The surface this binder covers is mostly helical, an extended patch of nonpolar and aromatic side chains with charged residues scattered along it. It belongs to a FlgN family protein from Geovibrionaceae.

Target sequence: MELVKDLIDILKSQEKLYQEMKHILECETECVVTWDANKTIELVKKKDTLAYKEKILDEAFRTGLKKIEKELGVEKLRVQDVPEEFAGEYHSELTEIRLKLITVVKEVARLNDSLKILYKTNMSLIEGVFGRLGLAGKNTYGINKGYGKGKTSTISKTG

The starting design is an 82-residue minibinder with three helices: MSKFEELREKLKEDKEELKEEAKEKMKEYFPEDEYLQELLSEQVINFIEFLEDLSPETLEQLGKNAKVFKYAIDYYDNEFDF

Predicted starting complex, target first:
């Protein structure tokens, strides 16, 4: 039960960090669509700090989970696999925080996927302008691959 | 006429048509993701407005944006994995 409480505390810290990441990604999305380069770089640097903190929390989570694995005599334990009898009074709280964390992690992943497309579209638009002005070779990053069923930005078309 | 003047004149003449084309293409490219359609449409429309006064200063700002966006793409490819 004490090990499960420690795991819950770690999961709560992770959930809080992912809520911060979600907020930063939402702000970053606005900056990218409005072409605010200065604010965009500020937000990317904040994400780098949170990514470092996330690595530390993930290590703590893995360590906490391994302690429970030893007590149960199992391997590759997942949070959802923690027996109700082992968690005792903490079972409901563990289940709740797991679901909250899964939800925000999925939202962060969706925001990341959207941002990748937004950035690559921006680069394609810039390359299209440079191409029409005879500056084509300044952008060597390969962003001409579309996402989903789409193709690269129309700014890359001949004028 | 310089290449700057040619591009600027085309943007001025076709501005509203280009905005509408961008909206239609985003619906075509991402038909099942209405949120992404709106974001991409807004992004392209803002880009067209950003280029309304195309100049060497505008190109410098595009170069700055390109550096920031390249850094961000590299960050997503190397640091942020879920």
């Amino acid at each position: 039960m004490e090990l499960v409480k420690d795991l819950i505390d770690i999961l709560k810290s992770q959930e809080k960090l992912y809520q911060e990441m979600k907020h930063i990604l939402e702000c970053e999305t606005e900056c990218v669509v409005t072409w605010d380069a200065n604010k965009t770089i500020e937000l990317v640097k904040k994400k780098d700090t949170l990514a470092y903190k996330e690595k530390i929390l993930d290590e703590a989570f893995r360590t906490g989970l391994k302690k429970i694995e030893k007590e149960l005599g199992v391997e590759k334990l997942r949070v959802q696999d923690v027996p109700e009898e082992f968690a005792g009074e903490y079972h409901s709280e563990l289940t709740e925080i797991r679901l909250k964390l899964i939800t925000v992690v999925k939202e962060v992943a969706r925001l990341n996927d959207s941002l990748k497309i937004l950035y690559k579209t921006n680069m394609s638009l810039i390359e299209g302008v440079f191409g029409r002005l005879g500056l084509a070779g300044k952008n060597t990053y390969g962003i001409n691959k579309g996402y989903g069923k789409g193709k690269t930005s129309t700014i890359s078309k001949t004028g | 006429m310089s290449k700057f003047e040619e591009l600027r004149e085309k943007l001025k003449e076709d501005k509203e048509e280009l905005k509408e084309e961008a909206k239609e293409k985003m619906k075509e490219y991402f038909p099942e993701d209405e949120y992404l359609q709106e974001l991409l449409s807004e992004q392209v429309i803002n880009f067209i407005e950003f280029l309304e006064d195309l100049s060497p200063e505008t190109l410098e700002q595009l170069g700055k944006n390109a550096k920031v966006f390249k850094y961000a793409i590299d960050y997503y490819d190397n640091e942020f994995d879920f």

All structures and outcomes here are computed rather than measured, so every statement about binding rests on a prediction of the interface. Each step makes one edit to the parent, the best design so far, and is judged against it.

## Step 1: N65M

What happens when N65M replaces a polar amide in the binder's third helix with a flexible, nonpolar side chain?

Prediction: The edit is predicted to stabilize the complex and is carried forward. The asparagine lies against target W35 and A37, whereas methionine keeps only A37, and binder Q43 loses touch with target V33. The contacts alone do not explain the gain, though methionine may cost less to shield from water.

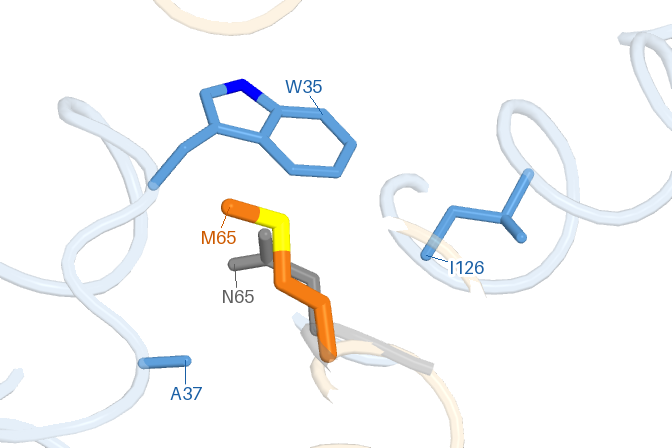
N65M is shown with the old side chain in gray, the new one in orange, and target W35, A37 and I126 in blue. Dashes in these pictures mark polar contacts in a single prediction; a bond that most other predictions lack is treated as absent in the text.

## Step 2: K67V

Does it matter if K67V removes a positive charge from the same helix?

Prediction: Valine is predicted to stabilize the complex, and this design becomes the parent. The lysine has no lasting target contact, and valine only grazes target Y141. Elsewhere, binder Q43 regains target V33, binder Y76 hydrogen-bonds to target N112, and binder F82 meets target L17, so the benefit may be indirect.

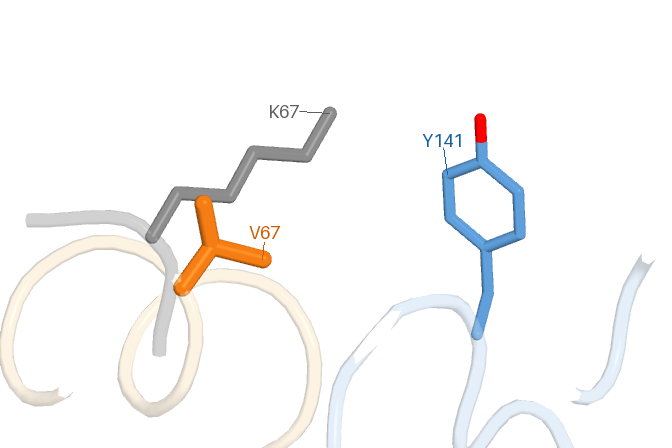
K67V is shown with target Y141.

## Step 3: L36D

What follows when L36D exchanges a leucine in the second helix for an acid?

Prediction: This is predicted to destabilize the complex, so leucine stays. Leucine rests on target I117, while aspartate instead forms a salt bridge with target R110 and a hydrogen bond with S114. These polar links probably fail to repay the lost nonpolar contact and the cost of stripping water from a charge.

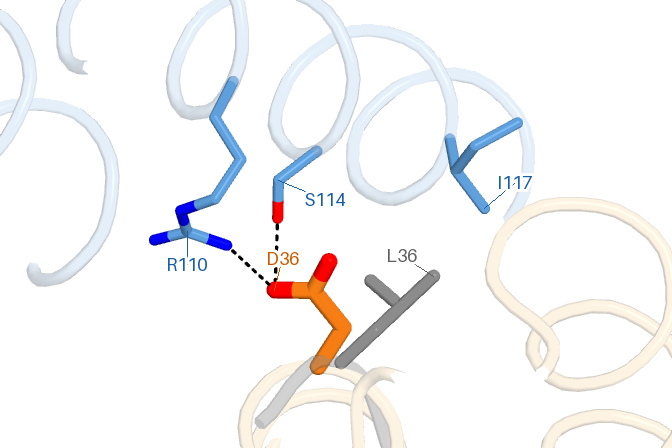
L36D is shown with target R110, S114 and I117.

## Step 4: Y75E

How does the complex respond to Y75E, which trades a ring late in the third helix for a carboxylate?

Prediction: The edit is predicted to destabilize the complex severely and is dropped. Tyrosine lies against target V44 and D48, hydrogen-bonding to both the side chain and backbone of D48. Glutamate gives all this up and brings its negative charge close to that aspartate. Lost packing and repulsion likely compound each other.

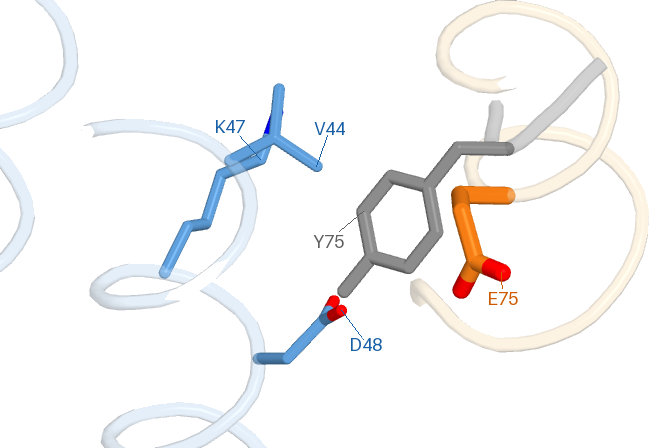
Y75E is shown with target V44, K47 and D48.

## Step 5: A72M

What does a longer side chain do one turn earlier, in A72M?

Prediction: Methionine is predicted to stabilize the complex and joins the parent. Alanine touches only target Y119, but methionine reaches V44 as well, apparently filling space between them. Among several nearby shifts, binder Y75 gains target K47, and binder Y76 trades its hydrogen bond with target N112 for one with E28.

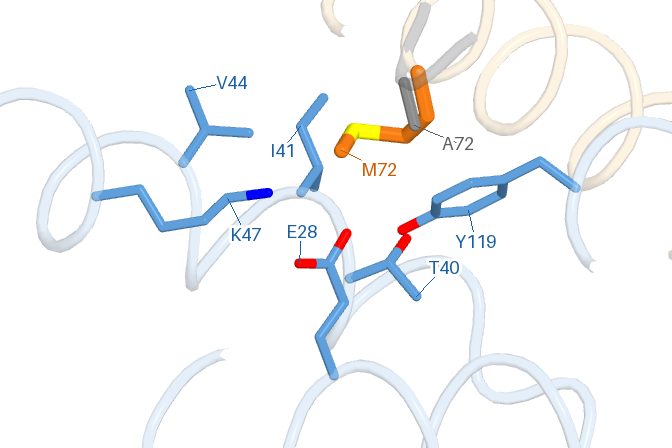
A72M is shown with target residues including E28, V44, K47 and Y119.

## Step 6: F4Y

What comes of adding a hydroxyl to a ring in the first helix, through F4Y?

Prediction: Stability is predicted to stay about the same, and the parent is kept. Either ring leans on target L133, although binder K3 loses its contact there. The hydroxyl seems to find no partner on the target.

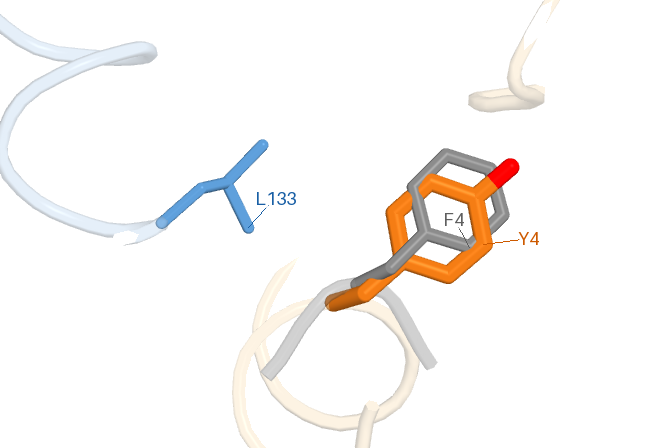
F4Y is shown with target L133.

## Step 7: L7W

And if L7W places a bulky indole in that helix?

Prediction: Little change in stability is predicted, so leucine remains. The side chain's contact moves from target L133 to R132, perhaps exchanging one modest interaction for another of similar worth.

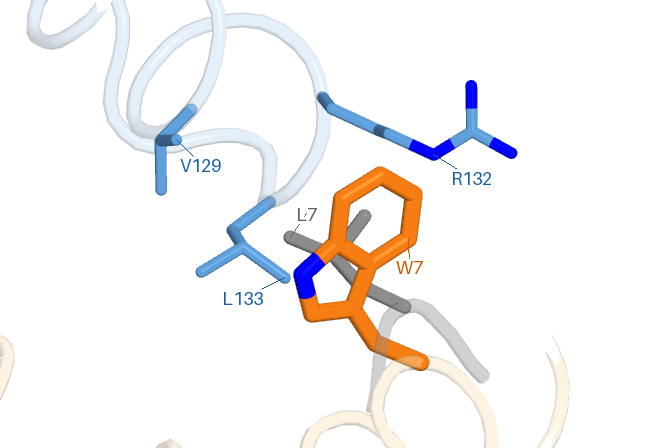
L7W is shown with target V129, R132 and L133.

## Step 8: F69L

How does F69L fare, making a third-helix residue smaller while keeping it nonpolar?

Prediction: Leucine is predicted to destabilize the complex and is set aside. Phenylalanine nestles among target W35, A37, Y119, N122, M123 and I126. Leucine retains only Y119, N122 and M123, which suggests that it lacks the size and shape to span this pocket.

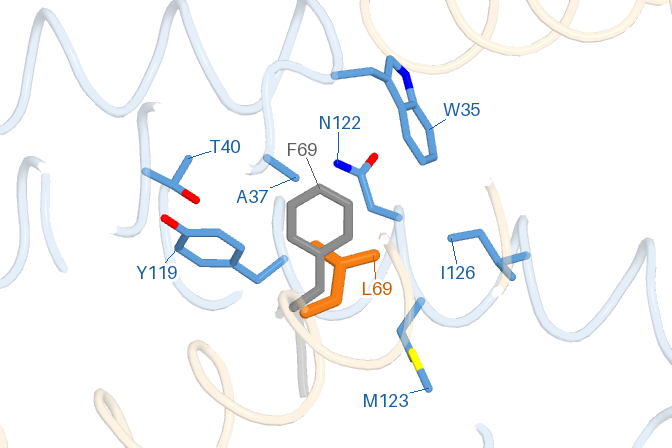
F69L is shown with target residues including W35, A37, Y119, N122, M123 and I126.

## Step 9: M1F

What does an aromatic ring do at the binder's N-terminus, in M1F?

Prediction: The complex is predicted to be about as stable as before, and the edit is not kept. Neither side chain settles against the target, which probably explains the indifference. Binder L62 loses contact with target F130 at no evident cost.

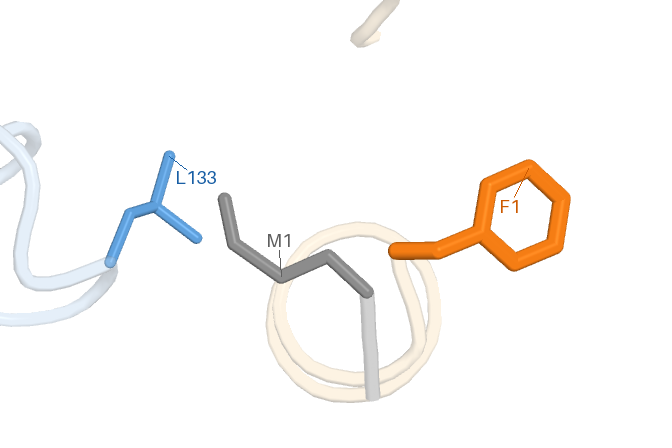
M1F is shown with target L133.

## Step 10: F69A

What if F69A leaves just a methyl group at binder position 69?

Prediction: Alanine is also predicted to destabilize the complex, so phenylalanine stays. Of the ring's partners, it reaches only target Y119 and M123. Other contacts rearrange, with binder F47 leaving target I126 and binder L59 leaving target F130. Both smaller replacements point to a pocket that needs filling.

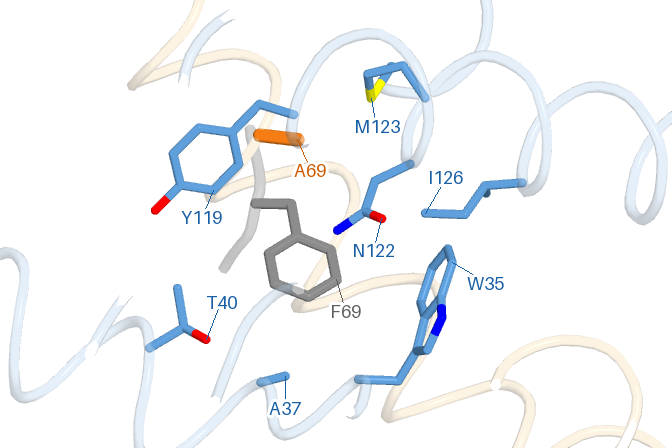
F69A is shown with target residues including W35, Y119, N122, M123 and I126.

## Step 11: Y76A

What does the same truncation do to a tyrosine further along the third helix, in Y76A?

Prediction: The edit is predicted to leave stability roughly unchanged, and the parent stands. Tyrosine hydrogen-bonds to target E28 and K47 and lies against E28, L115, K116 and Y119. Alanine keeps only K116. A new salt bridge from binder D77 to target K116 may compensate, but a richly connected residue is evidently not always an essential one.

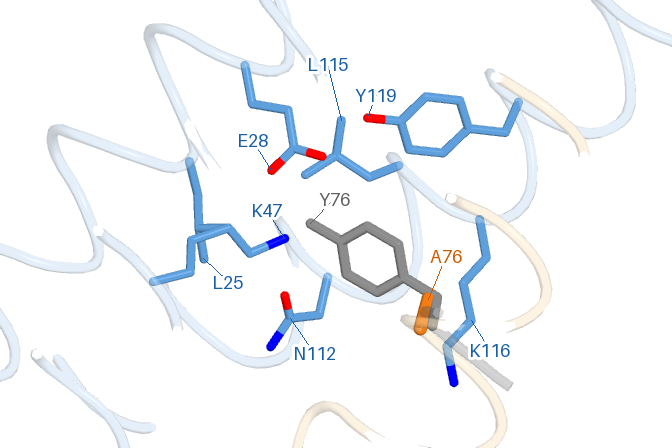
Y76A is shown with target residues including E28, K47, L115, K116 and Y119.

## Step 12: I73D

How does the third helix take a negative charge in place of a branched hydrocarbon, in I73D?

Prediction: Aspartate is predicted to destabilize the complex and is discarded. Isoleucine covers target Y119, K120 and M123, whereas aspartate offers only a salt bridge to K120. Binder A66 and F69 also lose target M123. As at binder position 36, an ion pair seems a poor exchange for nonpolar packing.

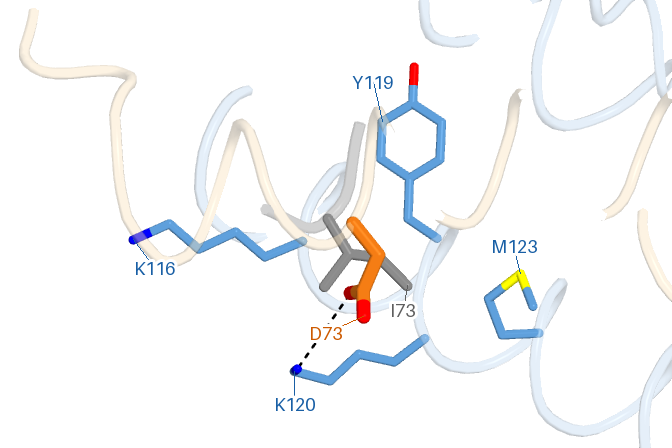
I73D is shown with target K116, Y119, K120 and M123.

## Step 13: M65Q

What happens when M65Q returns an amide to binder position 65, on a longer stem than the original?

Prediction: No appreciable change in stability is predicted, and methionine is retained. Glutamine keeps the contact with target A37, adds W35 and hydrogen-bonds to its backbone. That bond may offset the cost of burying an amide, or length may matter more here than nonpolar character.

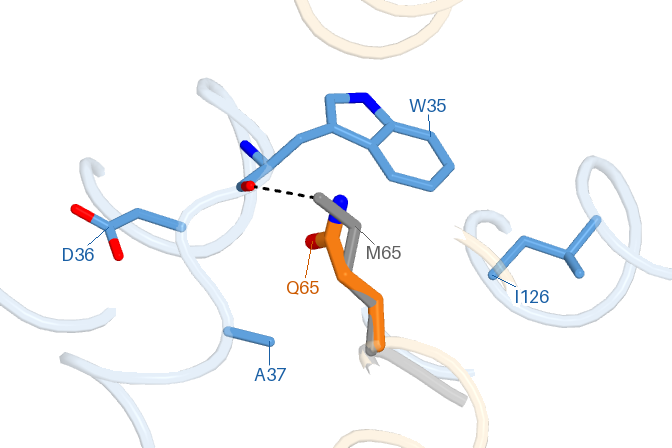
M65Q is shown with target W35, D36, A37 and I126.

## Step 14: Y71W

Does a larger ring in the third helix, from Y71W, change anything?

Prediction: Predicted stability is much the same, so tyrosine stays. Tyrosine touches target I41, and tryptophan extends to V44 too. Binder M72 and Y75 already cover that valine, so there may be little left to gain.

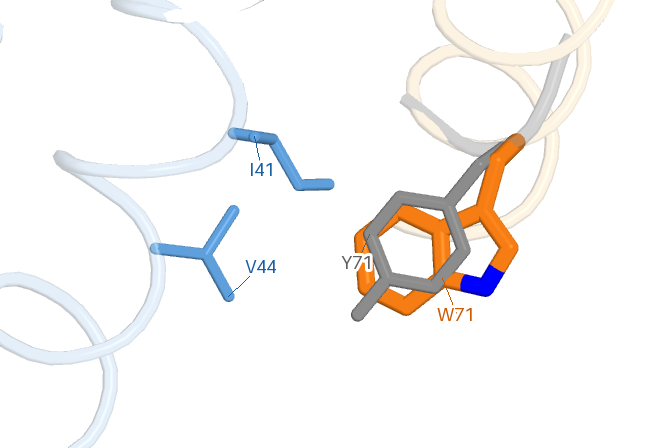
Y71W is shown with target I41 and V44.

## Step 15: F82N

What is the effect of F82N, which makes the binder's C-terminal residue small and polar?

Prediction: The edit is predicted to destabilize the complex and is rejected. Phenylalanine sits among target Y18, M21, L50, A51, E54 and V108, while asparagine finds no regular partner. Binder F80 also lets go of target M21 and K47, suggesting that the terminal ring anchors the tail.

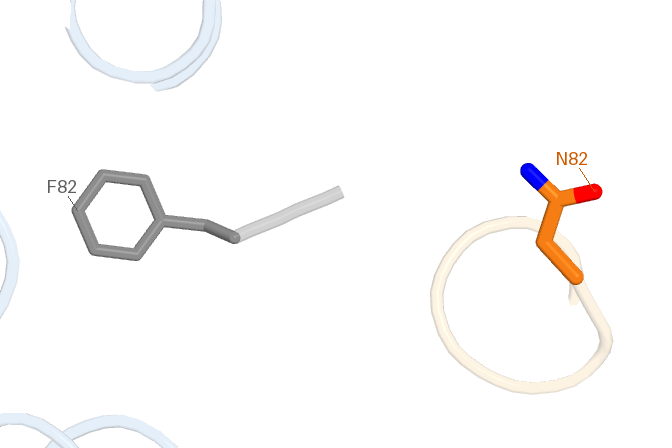
F82N is shown with the old binder laid onto the new pose and no target residue close enough to be drawn.

## Step 16: I73M

What if I73M swaps a branched side chain in the third helix for an unbranched, nonpolar one?

Prediction: The swap is predicted to be about neutral, and the parent is kept. Methionine meets target Y119, K120 and M123, just as isoleucine does. Taken with I73D, this suggests that nonpolar coverage matters more here than exact shape.

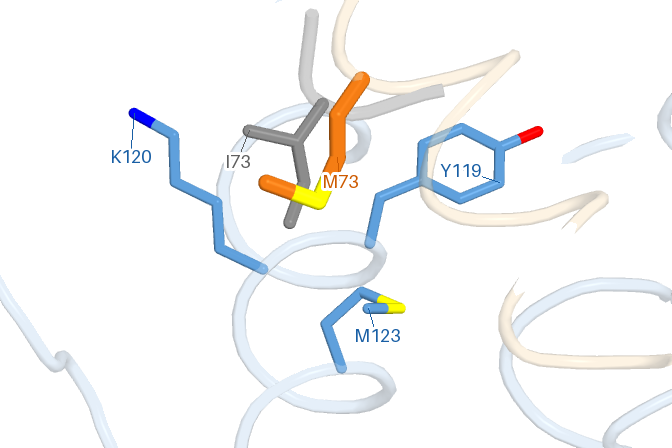
I73M is shown with target Y119, K120 and M123.

## The resulting design and what the target favors

The best design carries N65M+K67V+A72M. Together these edits are predicted to stabilize the complex greatly relative to the start, and the interface is modelled with confidence.

Final sequence: MSKFEELREKLKEDKEELKEEAKEKMKEYFPEDEYLQELLSEQVINFIEFLEDLSPETLEQLGKMAVVFKYMIDYYDNEFDF

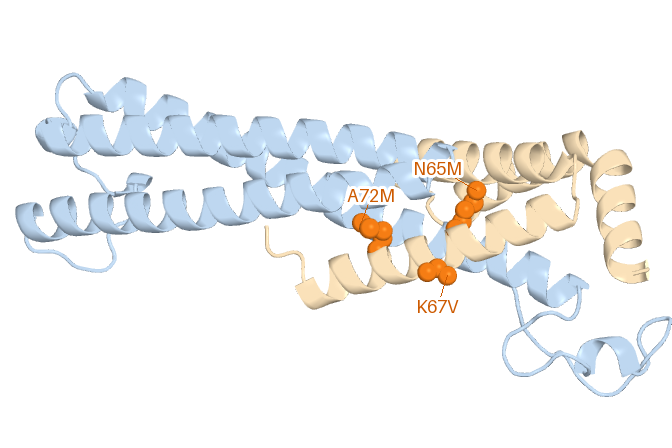
The whole final complex is shown with the target in pale blue, the binder in pale orange, and the side chains changed by N65M+K67V+A72M as orange spheres.

The predictions favor aromatic anchors in the binder's third helix and tail: F69 in the pocket around target W35, Y119 and I126, Y75 against target V44 and D48, and F82 beside target Y18, M21 and V108. Around these they favor nonpolar side chains, with leucine at binder position 36, methionine at 72, and isoleucine or methionine at 73. Binder position 65 does similarly with methionine or glutamine, and valine is preferred to lysine at 67 for unclear reasons. Binder Q43 and F47 also lie against target W35 and its surroundings, but no step tests them.

The edits tried at binder positions 1, 4, 7, 71 and 76 make little predicted difference. What the predictions disfavor is shrinking the aromatic anchors, trading nonpolar packing for salt bridges and, above all, replacing binder Y75 with an acid next to target D48.